Side-chain substitutions in a nanobody designed against RluF

The starting design is a nanobody whose three binding loops, CDR1 to CDR3, rest on a surface made largely of loops in its target, the dual-specificity RNA pseudouridine synthase RluF from Candidatus Pelagibacterales. All structures and binding effects described here are computed, and none has been measured. Residues are numbered sequentially along each chain.

Target sequence: MMHKKIRIAKLLANYNQGSRRRIEELIKNNKVIVNKHTINSPVTFVNTDDEIFVNNRKVKFEKKLKVFKFYKPKNIICSKAKQDNKDIIYDIIPKKFKNFIFAGRLDYNSEGLMILTNSSKITRTLELPKNKFPRTYQVRVYGDCNLKNIKEKSKGSIINGKKYLPFRFVLNSKIKKNTNLEITLFEGKKNEIKEIFKSIKLQVNKLKRVKYGPFCLNRMKPLDIKEITNSEFKEYENYIRKQKG

Starting nanobody: QVQLVESGGGSVQAGGSLRLSCAASGTGGIIIRMGWFRQAPGKEREGVAALNVASGNTYYADSVKGRFTVSLDNAKNTVYLQMNSLKPEDTALYYCAARAVYRPPDGFTTIYQYWGQGTQVTVSA

In silico complex, binder last:
């Protein structure tokens, strides 16, 4: 841990205070204070020993990597923008995580595994499309389910002008018009599973992400926050190494 | 079903204090937000205070800021409203309300699905 100073926008971006461009905008608007002095130049050099305020909030420099699994319940918005009549994800987690960031956004009506971490590098790595981290869902659909139609869509599809990558599926059970599937996607497009099944006239009644890369929801209950295991982190690292090869 | 039971109401002189309690019980979802509302005679029901269960964030009506405090005892599933420096205009029937995460609002303007029967607070001059 060197005492070397770096540009303030780089430091603050590394500690989850926004993009470099956003931080430079805040500097221009006199919203950044360093050691009791308002800073107006993006060419300002700092380290974690400096006292920094952004928007009148003191920046806390966590020195240890922390990565958690979170079970997102349904009916919560994965957005930083507040909406008066809807709960956002930061309203339903303990205050000690207010400076943590989420990876693996889920739709309002979807539930299941999200990743919560103080590392912007990990969130970018998990979400970067080229890394193709597998996301596994428990899915229940309603309707006359023809597995041939699902198999055809699983090879990749274009629906309403949007291209969806191939996915994997496993049939778990079928009772009357309810079909339970396990679906593994290799991308994070909005409403993907719902749009795919809508295109073959099936209604998604349950959508729960149970796995994101090496991270598994297991027996976690809604709202649980649980630190990842050493094994899960090793599998994450191994996956990243293979991507570089 | 979530059931909400209020207690702690009563009569007090102006400047006095009361502490309301709202115990949540039953099944029907995970409670993520609890709020206090009040309705004075001849007036519309108004929000007083609210608390997000996990974050602990609180919200207050302007008329009660600095005088009322909402808090939570997770072990007892009980939310409290500490009312200090009470004024005659605080006289009302006070209701507890709760939002559960697996019960979407019916109509996008109603965010609380469960309500108590209310507890009377009377503040005399």
């Amino acid at each position: 841990m060197m005492h070397k100073k770096i540009r303030i926008a780089k430091l603050l971006a590394n500690y989850n205070q926004g993009s470099r461009r956003r931080i430079e905008e805040l500097i221009k608007n006199n919203k950044v204070i360093v050691n009791k002095h308002t800073i107006n130049s993006p060419v300002t050099f700092v380290n974690t020993d400096d006292e920094i305020f952004v928007n009148n909030r003191k920046v806390k420099f966590e020195k240890k990597l922390k990565v958690f699994k979170f079970y997102k319940p349904k009916n919560i918005i994965c957005s930083k923008a507040k909406q008066d009549n809807k709960d956002i994800i930061y309203d339903i987690i303990p205050k000690k995580f207010k400076n943590f960031i989420f990876a693996g956004r889920l739709d309002y009506n979807s539930e299941g595994l999200m990743i919560l971490t103080n590392s912007s590098k990990i969130t970018r790595t998990l979400e970067l499309p080229k890394n193709k981290f597998p996301r596994t869902y428990q899915v229940r659909v309603y309707g006359d389910c023809n597995l041939k139609n699902i198999k055809e869509k699983s090879k990749g599809s274009i629906i309403n002008g949007k291209k969806y990558l191939p996915f994997r599926f496993v049939l778990n059970s079928k009772i009357k018009k309810n079909t339970n599937l396990e679906i593994t996607l290799f991308e994070g497009k909005k409403n993907e599973i719902k749009e795919i099944f809508k295109s073959i006239k099936l209604q998604v009644n349950k959508l729960k992400r149970v796995k994101y890369g090496p991270f598994c929801l297991n027996r976690m209950k809604p709202l649980d926050i649980k630190e990842i295991t050493n094994s899960e982190f090793k599998e994450y690292e191994n996956y990243i190494r293979k991507q570089k090869g | 079903q979530v059931q909400l039971v209020e207690s702690g109401g009563g009569s007090v002189q102006a400047g006095g204090s009361l502490r309301l309690s709202c115990a949540a019980s039953g099944t029907g979802g995970i409670i993520i937000r609890m709020g206090w509302f009040r309705q004075a005679p001849g007036k519309e029901r108004e929000g007083v205070a609210a608390l997000n269960v996990a974050s602990g964030n609180t919200y207050y009506a302007d008329s009660v800021k600095g005088r009322f405090t909402v808090s939570l005892d997770n072990a007892k599933n009980t939310v409290y409203l500490q009312m200090n420096s009470l004024k005659p205009e605080d006289t009302a029937l006070y209701y507890c309300a709760a939002r559960a995460v697996y019960r979407p609002p019916d109509g996008f303007t109603t965010i609380y699905q469960y309500w108590g029967q209310g507890t009377q607070v009377t503040v005399s001059a």

The binder's Ile32, Asn52 and Ala54 cover a patch formed by target Asp87, Asp91, Ile92 and Ile93, where acidic and hydrophobic side chains adjoin. In CDR3, Arg99 forms a salt bridge with target Asp87, while Val101 and Tyr102 lie against target Pro73. Each step modifies the parent sequence, meaning the best design so far.

The first step puts glutamate in place of Tyr102, and the predicted effect is strongly positive. The tyrosine lies against target Pro73, Lys74 and Pro222 and hydrogen-bonds to Glu111, whereas the glutamate has no stable partner. The gain may come from the accompanying change of pose, which brings binder Arg103 onto target Pro222 and binder Asp106 into a salt bridge with target Arg140. Glu102 is carried forward.

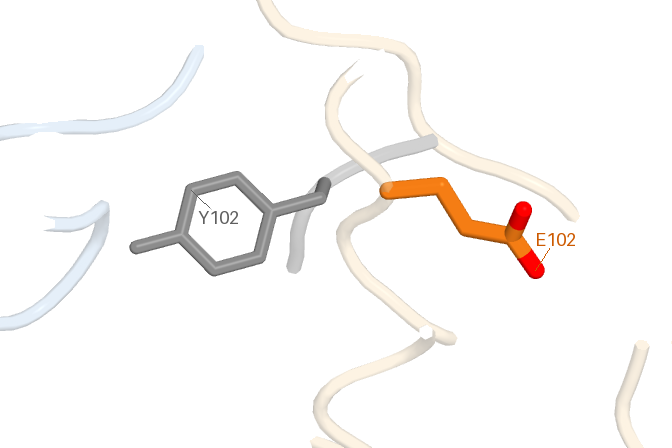
Glutamate (orange) in place of Tyr102 (gray), with the old binder laid onto the new pose and no target residue (otherwise blue) near enough to draw. Here and below, any dashes link polar atoms that lie close in one sampled model; a bond that most other predictions lack is treated as absent in the text.

With glycine in place of Ala54 and tyrosine in place of Phe108, the design is less likely to bind, by the model. In CDR2, glycine lacks the methyl group that rests on target Ile92 and Ile93. In CDR3, Phe108 lies against target Glu111, Arg140, Lys206 and Lys208, but the tyrosine holds none of them as the pose moves. Either loss could be responsible, and neither substitution is kept.

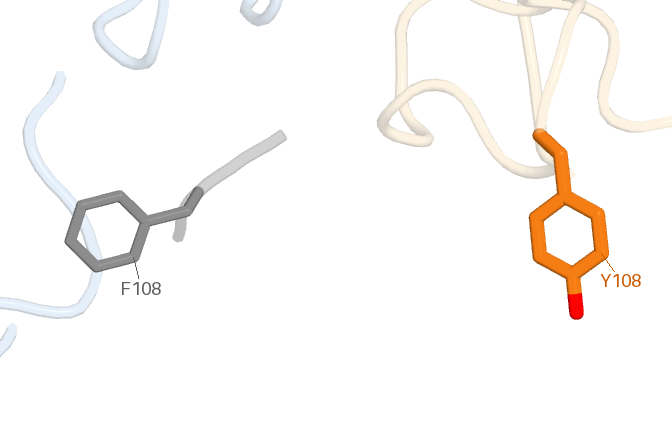
Tyrosine in place of Phe108, with the old binder superimposed on the new pose.

Tryptophan in place of Phe108, together with threonine in place of Ile111, has a negative predicted effect. The larger ring loses the phenylalanine's contacts, and the smaller, polar threonine gives up the isoleucine's contact with target Asn75. The binder shifts, and its Asp106 parts from target Arg140. The parent sequence stands.

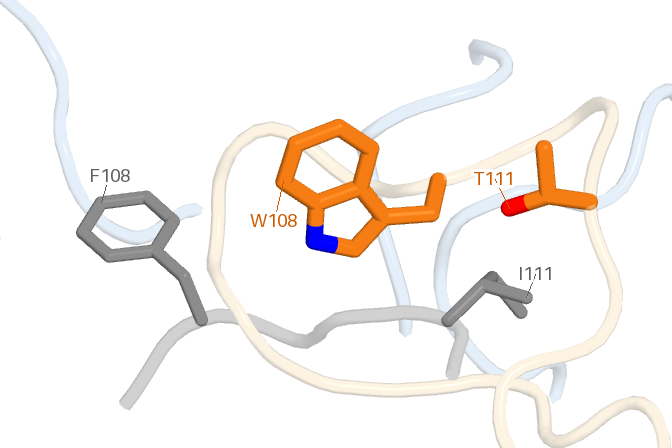
Tryptophan in place of Phe108 and threonine in place of Ile111, with the old binder superimposed on the new pose.

Lysine in place of Arg33, in CDR1, makes binding less likely by the model. Arginine forms a salt bridge with target Asp87, which probably offsets its closeness to the positive Lys82. Here lysine keeps the like-charged neighbour but loses the bridge, and the pose changes. Arginine is retained.

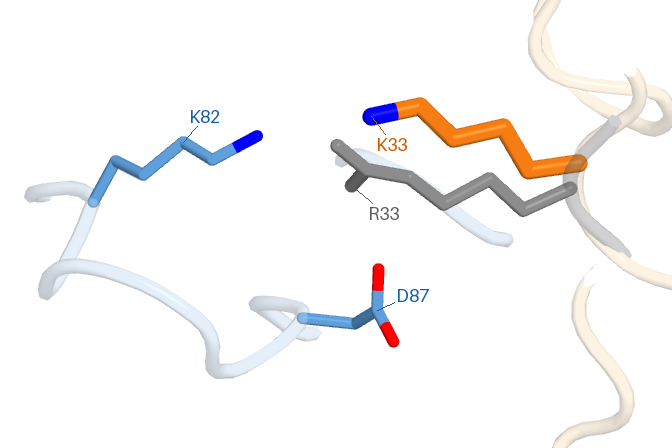
Lysine in place of Arg33, with target Lys82 and Asp87.

For aspartate in place of Phe108, the predicted effect is strongly negative. The ring's broad contact gives way to a glancing one with target Asn85, and the binder again moves off Arg140. All three replacements lose the phenylalanine's site, suggesting that this pose needs both its size and its nonpolar character. Phe108 stays.

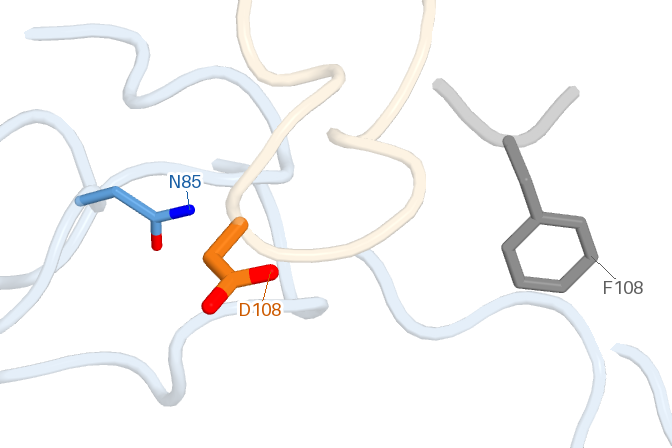
Aspartate in place of Phe108, with target Asn85 and the old binder superimposed on the new pose.

The next step combines aspartate in place of Gly29, lysine in place of Arg33 and phenylalanine in place of Asn52, and the result is far more likely to bind, by the model. In CDR2, the asparagine's hydrogen bond to target Asp91 is exchanged for a ring spanning Asp87, Asp91 and Ile92. Binder Lys33 now bridges to target Asp87, while Asp29 in CDR1 has no lasting contact. In the shifted pose, binder Arg99 gains hydrogen bonds to the backbone of target Lys74 and Asn75. The ring's wider coverage is a plausible cause, although this step cannot separate the three substitutions. All enter the parent sequence.

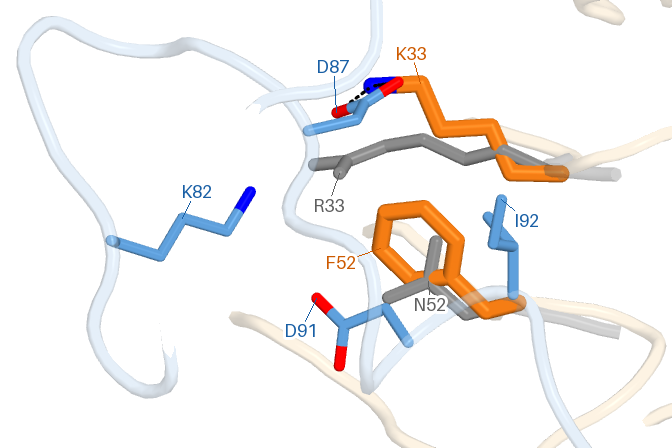
Phenylalanine in place of Asn52 and lysine in place of Arg33, with target Lys82, Asp87, Asp91 and Ile92.

Tyrosine in place of Ser55, in CDR2, has a negative predicted effect. Serine hydrogen-bonds to the backbone of target Asp91, whereas tyrosine reaches Ile93, Pro94, Ile225 and the backbone of Leu223. Accommodating the ring appears to lift binder Ala54 off target Ile92 and Ile93, which may cost more than the new contacts repay. Serine is retained.

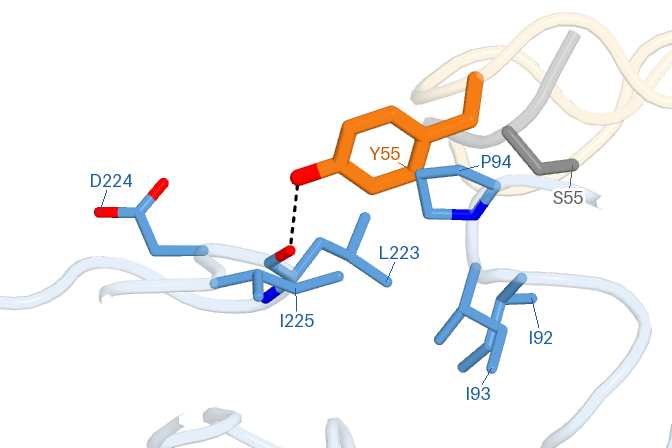
Tyrosine in place of Ser55, with target Ile92 to Pro94 and Leu223 to Ile225, and the old binder superimposed on the new pose.

A design with tyrosine in place of Ile30 and leucine in place of Ala54 is less likely to bind, by the model. Position 30, in CDR1, goes from grazing target Pro222 and Leu223 to resting on Lys221. Leucine keeps the alanine's contacts with target Ile92 and Ile93 and adds Leu223. These contacts do not explain the decline, and both substitutions are dropped.

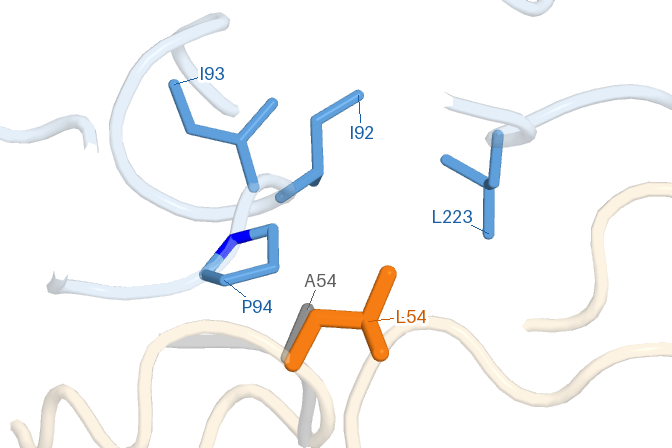
Leucine in place of Ala54, with target Ile92, Ile93, Pro94 and Leu223.

When glycine in place of Asp29 accompanies isoleucine in place of Glu102, the predicted effect is negative. Neither residue at position 29 engages the target steadily, and the isoleucine only brushes target Pro222. The loss of two negative charges might matter near a lysine-rich surface, but direct contacts offer no explanation. The parent sequence is unchanged.

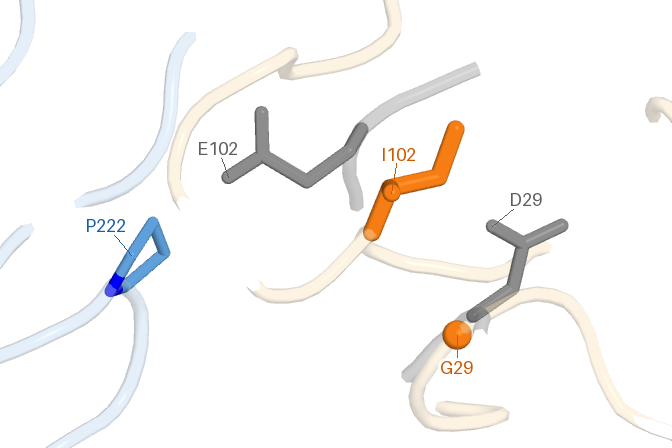
Isoleucine in place of Glu102 and glycine in place of Asp29, with target Pro222.

Histidine in place of Phe52 and arginine in place of Tyr59, both in CDR2, lower the modelled likelihood of binding. Histidine gains a hydrogen bond to target Asp87 but no longer covers Ile92. Tyrosine lies against target Lys82 and Asp91 and hydrogen-bonds to the latter, while arginine merely skims Asp84, Asn85 and Lys86. Reduced aromatic packing is a likely cause, and the pair is discarded.

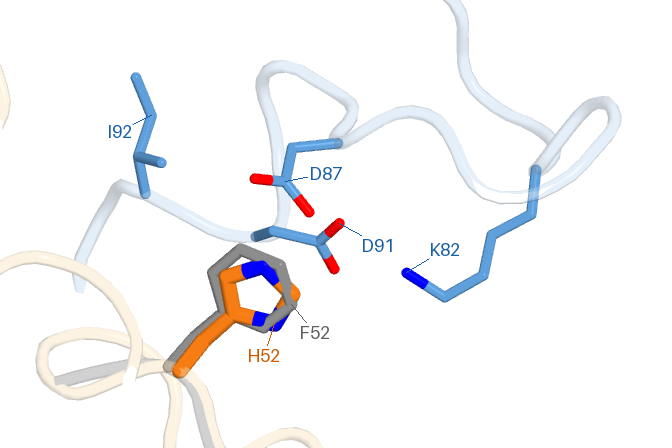
Histidine in place of Phe52, with target Lys82, Asp87, Asp91 and Ile92.

With tyrosine in place of Glu102 and leucine in place of Ile111, the predicted effect is positive. The tyrosine rests on target Pro222, where glutamate has no steady partner, and position 111 trades a faint contact with target Asp87 for faint ones with Asn75 and Tyr108. Removing this tyrosine helps in the first step, so its value may depend on the pose, although the leucine could also account for the gain. Both are carried forward.

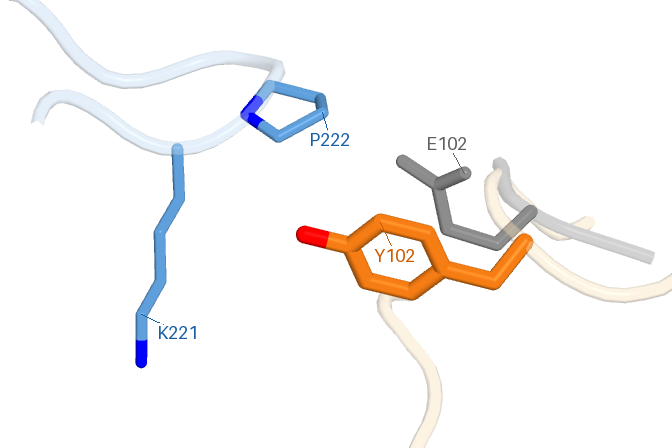
Tyrosine in place of Glu102, with target Lys221 and Pro222.

Lysine in place of Phe52 leaves the design far less likely to bind, by the model. A positive charge might seem suited to target Asp87 and Asp91, yet the binder can no longer be placed reliably, so its new contacts are unknown. This single substitution suggests that the site values a broad nonpolar ring above an opposite charge. Phe52 stays.

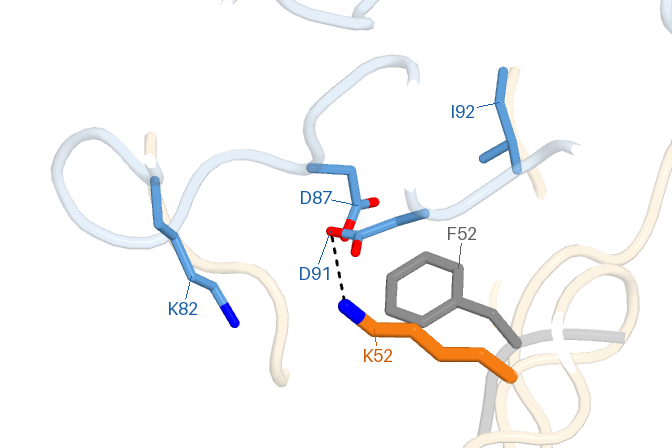
Lysine in place of Phe52, with target Lys82, Asp87, Asp91 and Ile92.

Arginine in place of Lys33, combined with glycine in place of Phe52, has a strongly negative predicted effect. Glycine keeps only a marginal contact with target Asp91, and the salt bridge from position 33 moves from Asp87 to Asp91. As the binder shifts, its Tyr59 loses its packing against target Lys82 and Asp91. The ring may therefore help to position its neighbours, though the arginine could contribute to the loss. Neither substitution is kept.

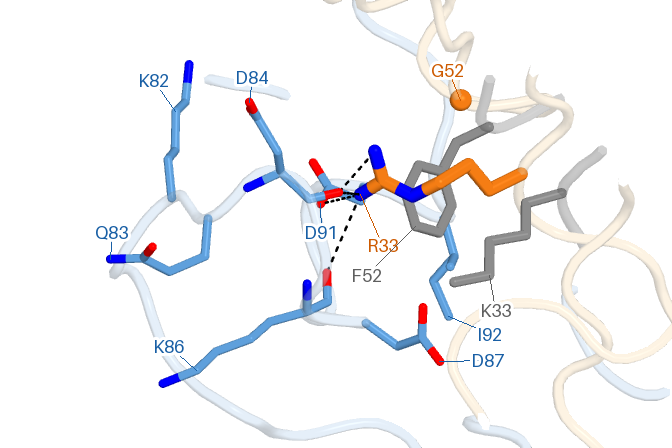
Arginine in place of Lys33 and glycine in place of Phe52, with target residues including Lys82, Asp87, Asp91 and Ile92.

Leucine in place of Ile32, glutamate in place of Tyr59 and tyrosine in place of Leu111 together make binding less likely, by the model. Leu32 keeps target Ile92 and adds Leu223, while Tyr111 remains peripheral. Glutamate forms a salt bridge with target Lys82 but sits close to the negative Asp87 and Asp91, and binder Phe52 slips off target Ile92. Repulsion and lost packing plausibly outweigh the new bridge, and the parent sequence stands.

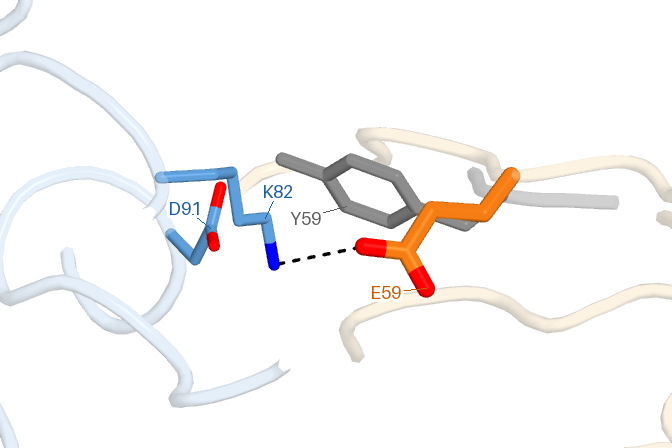
Glutamate in place of Tyr59, with target Lys82 and Asp91.

The best design overall differs from the start by Asp29, Lys33, Phe52 and Leu111, position 102 having returned to tyrosine. By the model it is far more likely to bind than the starting design, and its interface is predicted with confidence.

Final nanobody: QVQLVESGGGSVQAGGSLRLSCAASGTGDIIIKMGWFRQAPGKEREGVAALFVASGNTYYADSVKGRFTVSLDNAKNTVYLQMNSLKPEDTALYYCAARAVYRPPDGFTTLYQYWGQGTQVTVSA

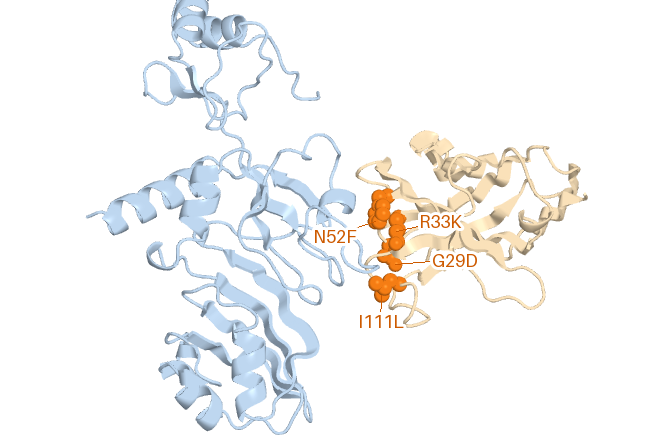
The final complex, with the target pale blue, the binder pale orange and side chains that differ from the start as orange spheres.

The predictions favor a binder that covers target Asp87, Asp91, Ile92 and Ile93 with nonpolar groups while supplying polar partners around them. On the binder, this means phenylalanine at 52, flanked by Ile32 and a compact Ala54. Lys33 and Arg99 pair with target Asp87, while Ser55, Asn57 and the aromatic Tyr59 hydrogen-bond to target Asp91. In CDR3, Arg99 also holds the target backbone at Lys74 and Asn75, and Val101 and Tyr102 cover target Pro222. Binder Phe108 is preferred in the earlier pose, although it is not among the final contacts. The predictions disfavor lysine at binder position 52, a bulky ring at 55 and aspartate at 108. Less certainly, because the evidence comes from combined substitutions, they also disfavor histidine or glycine at 52, either charge at 59, and glycine or leucine at 54.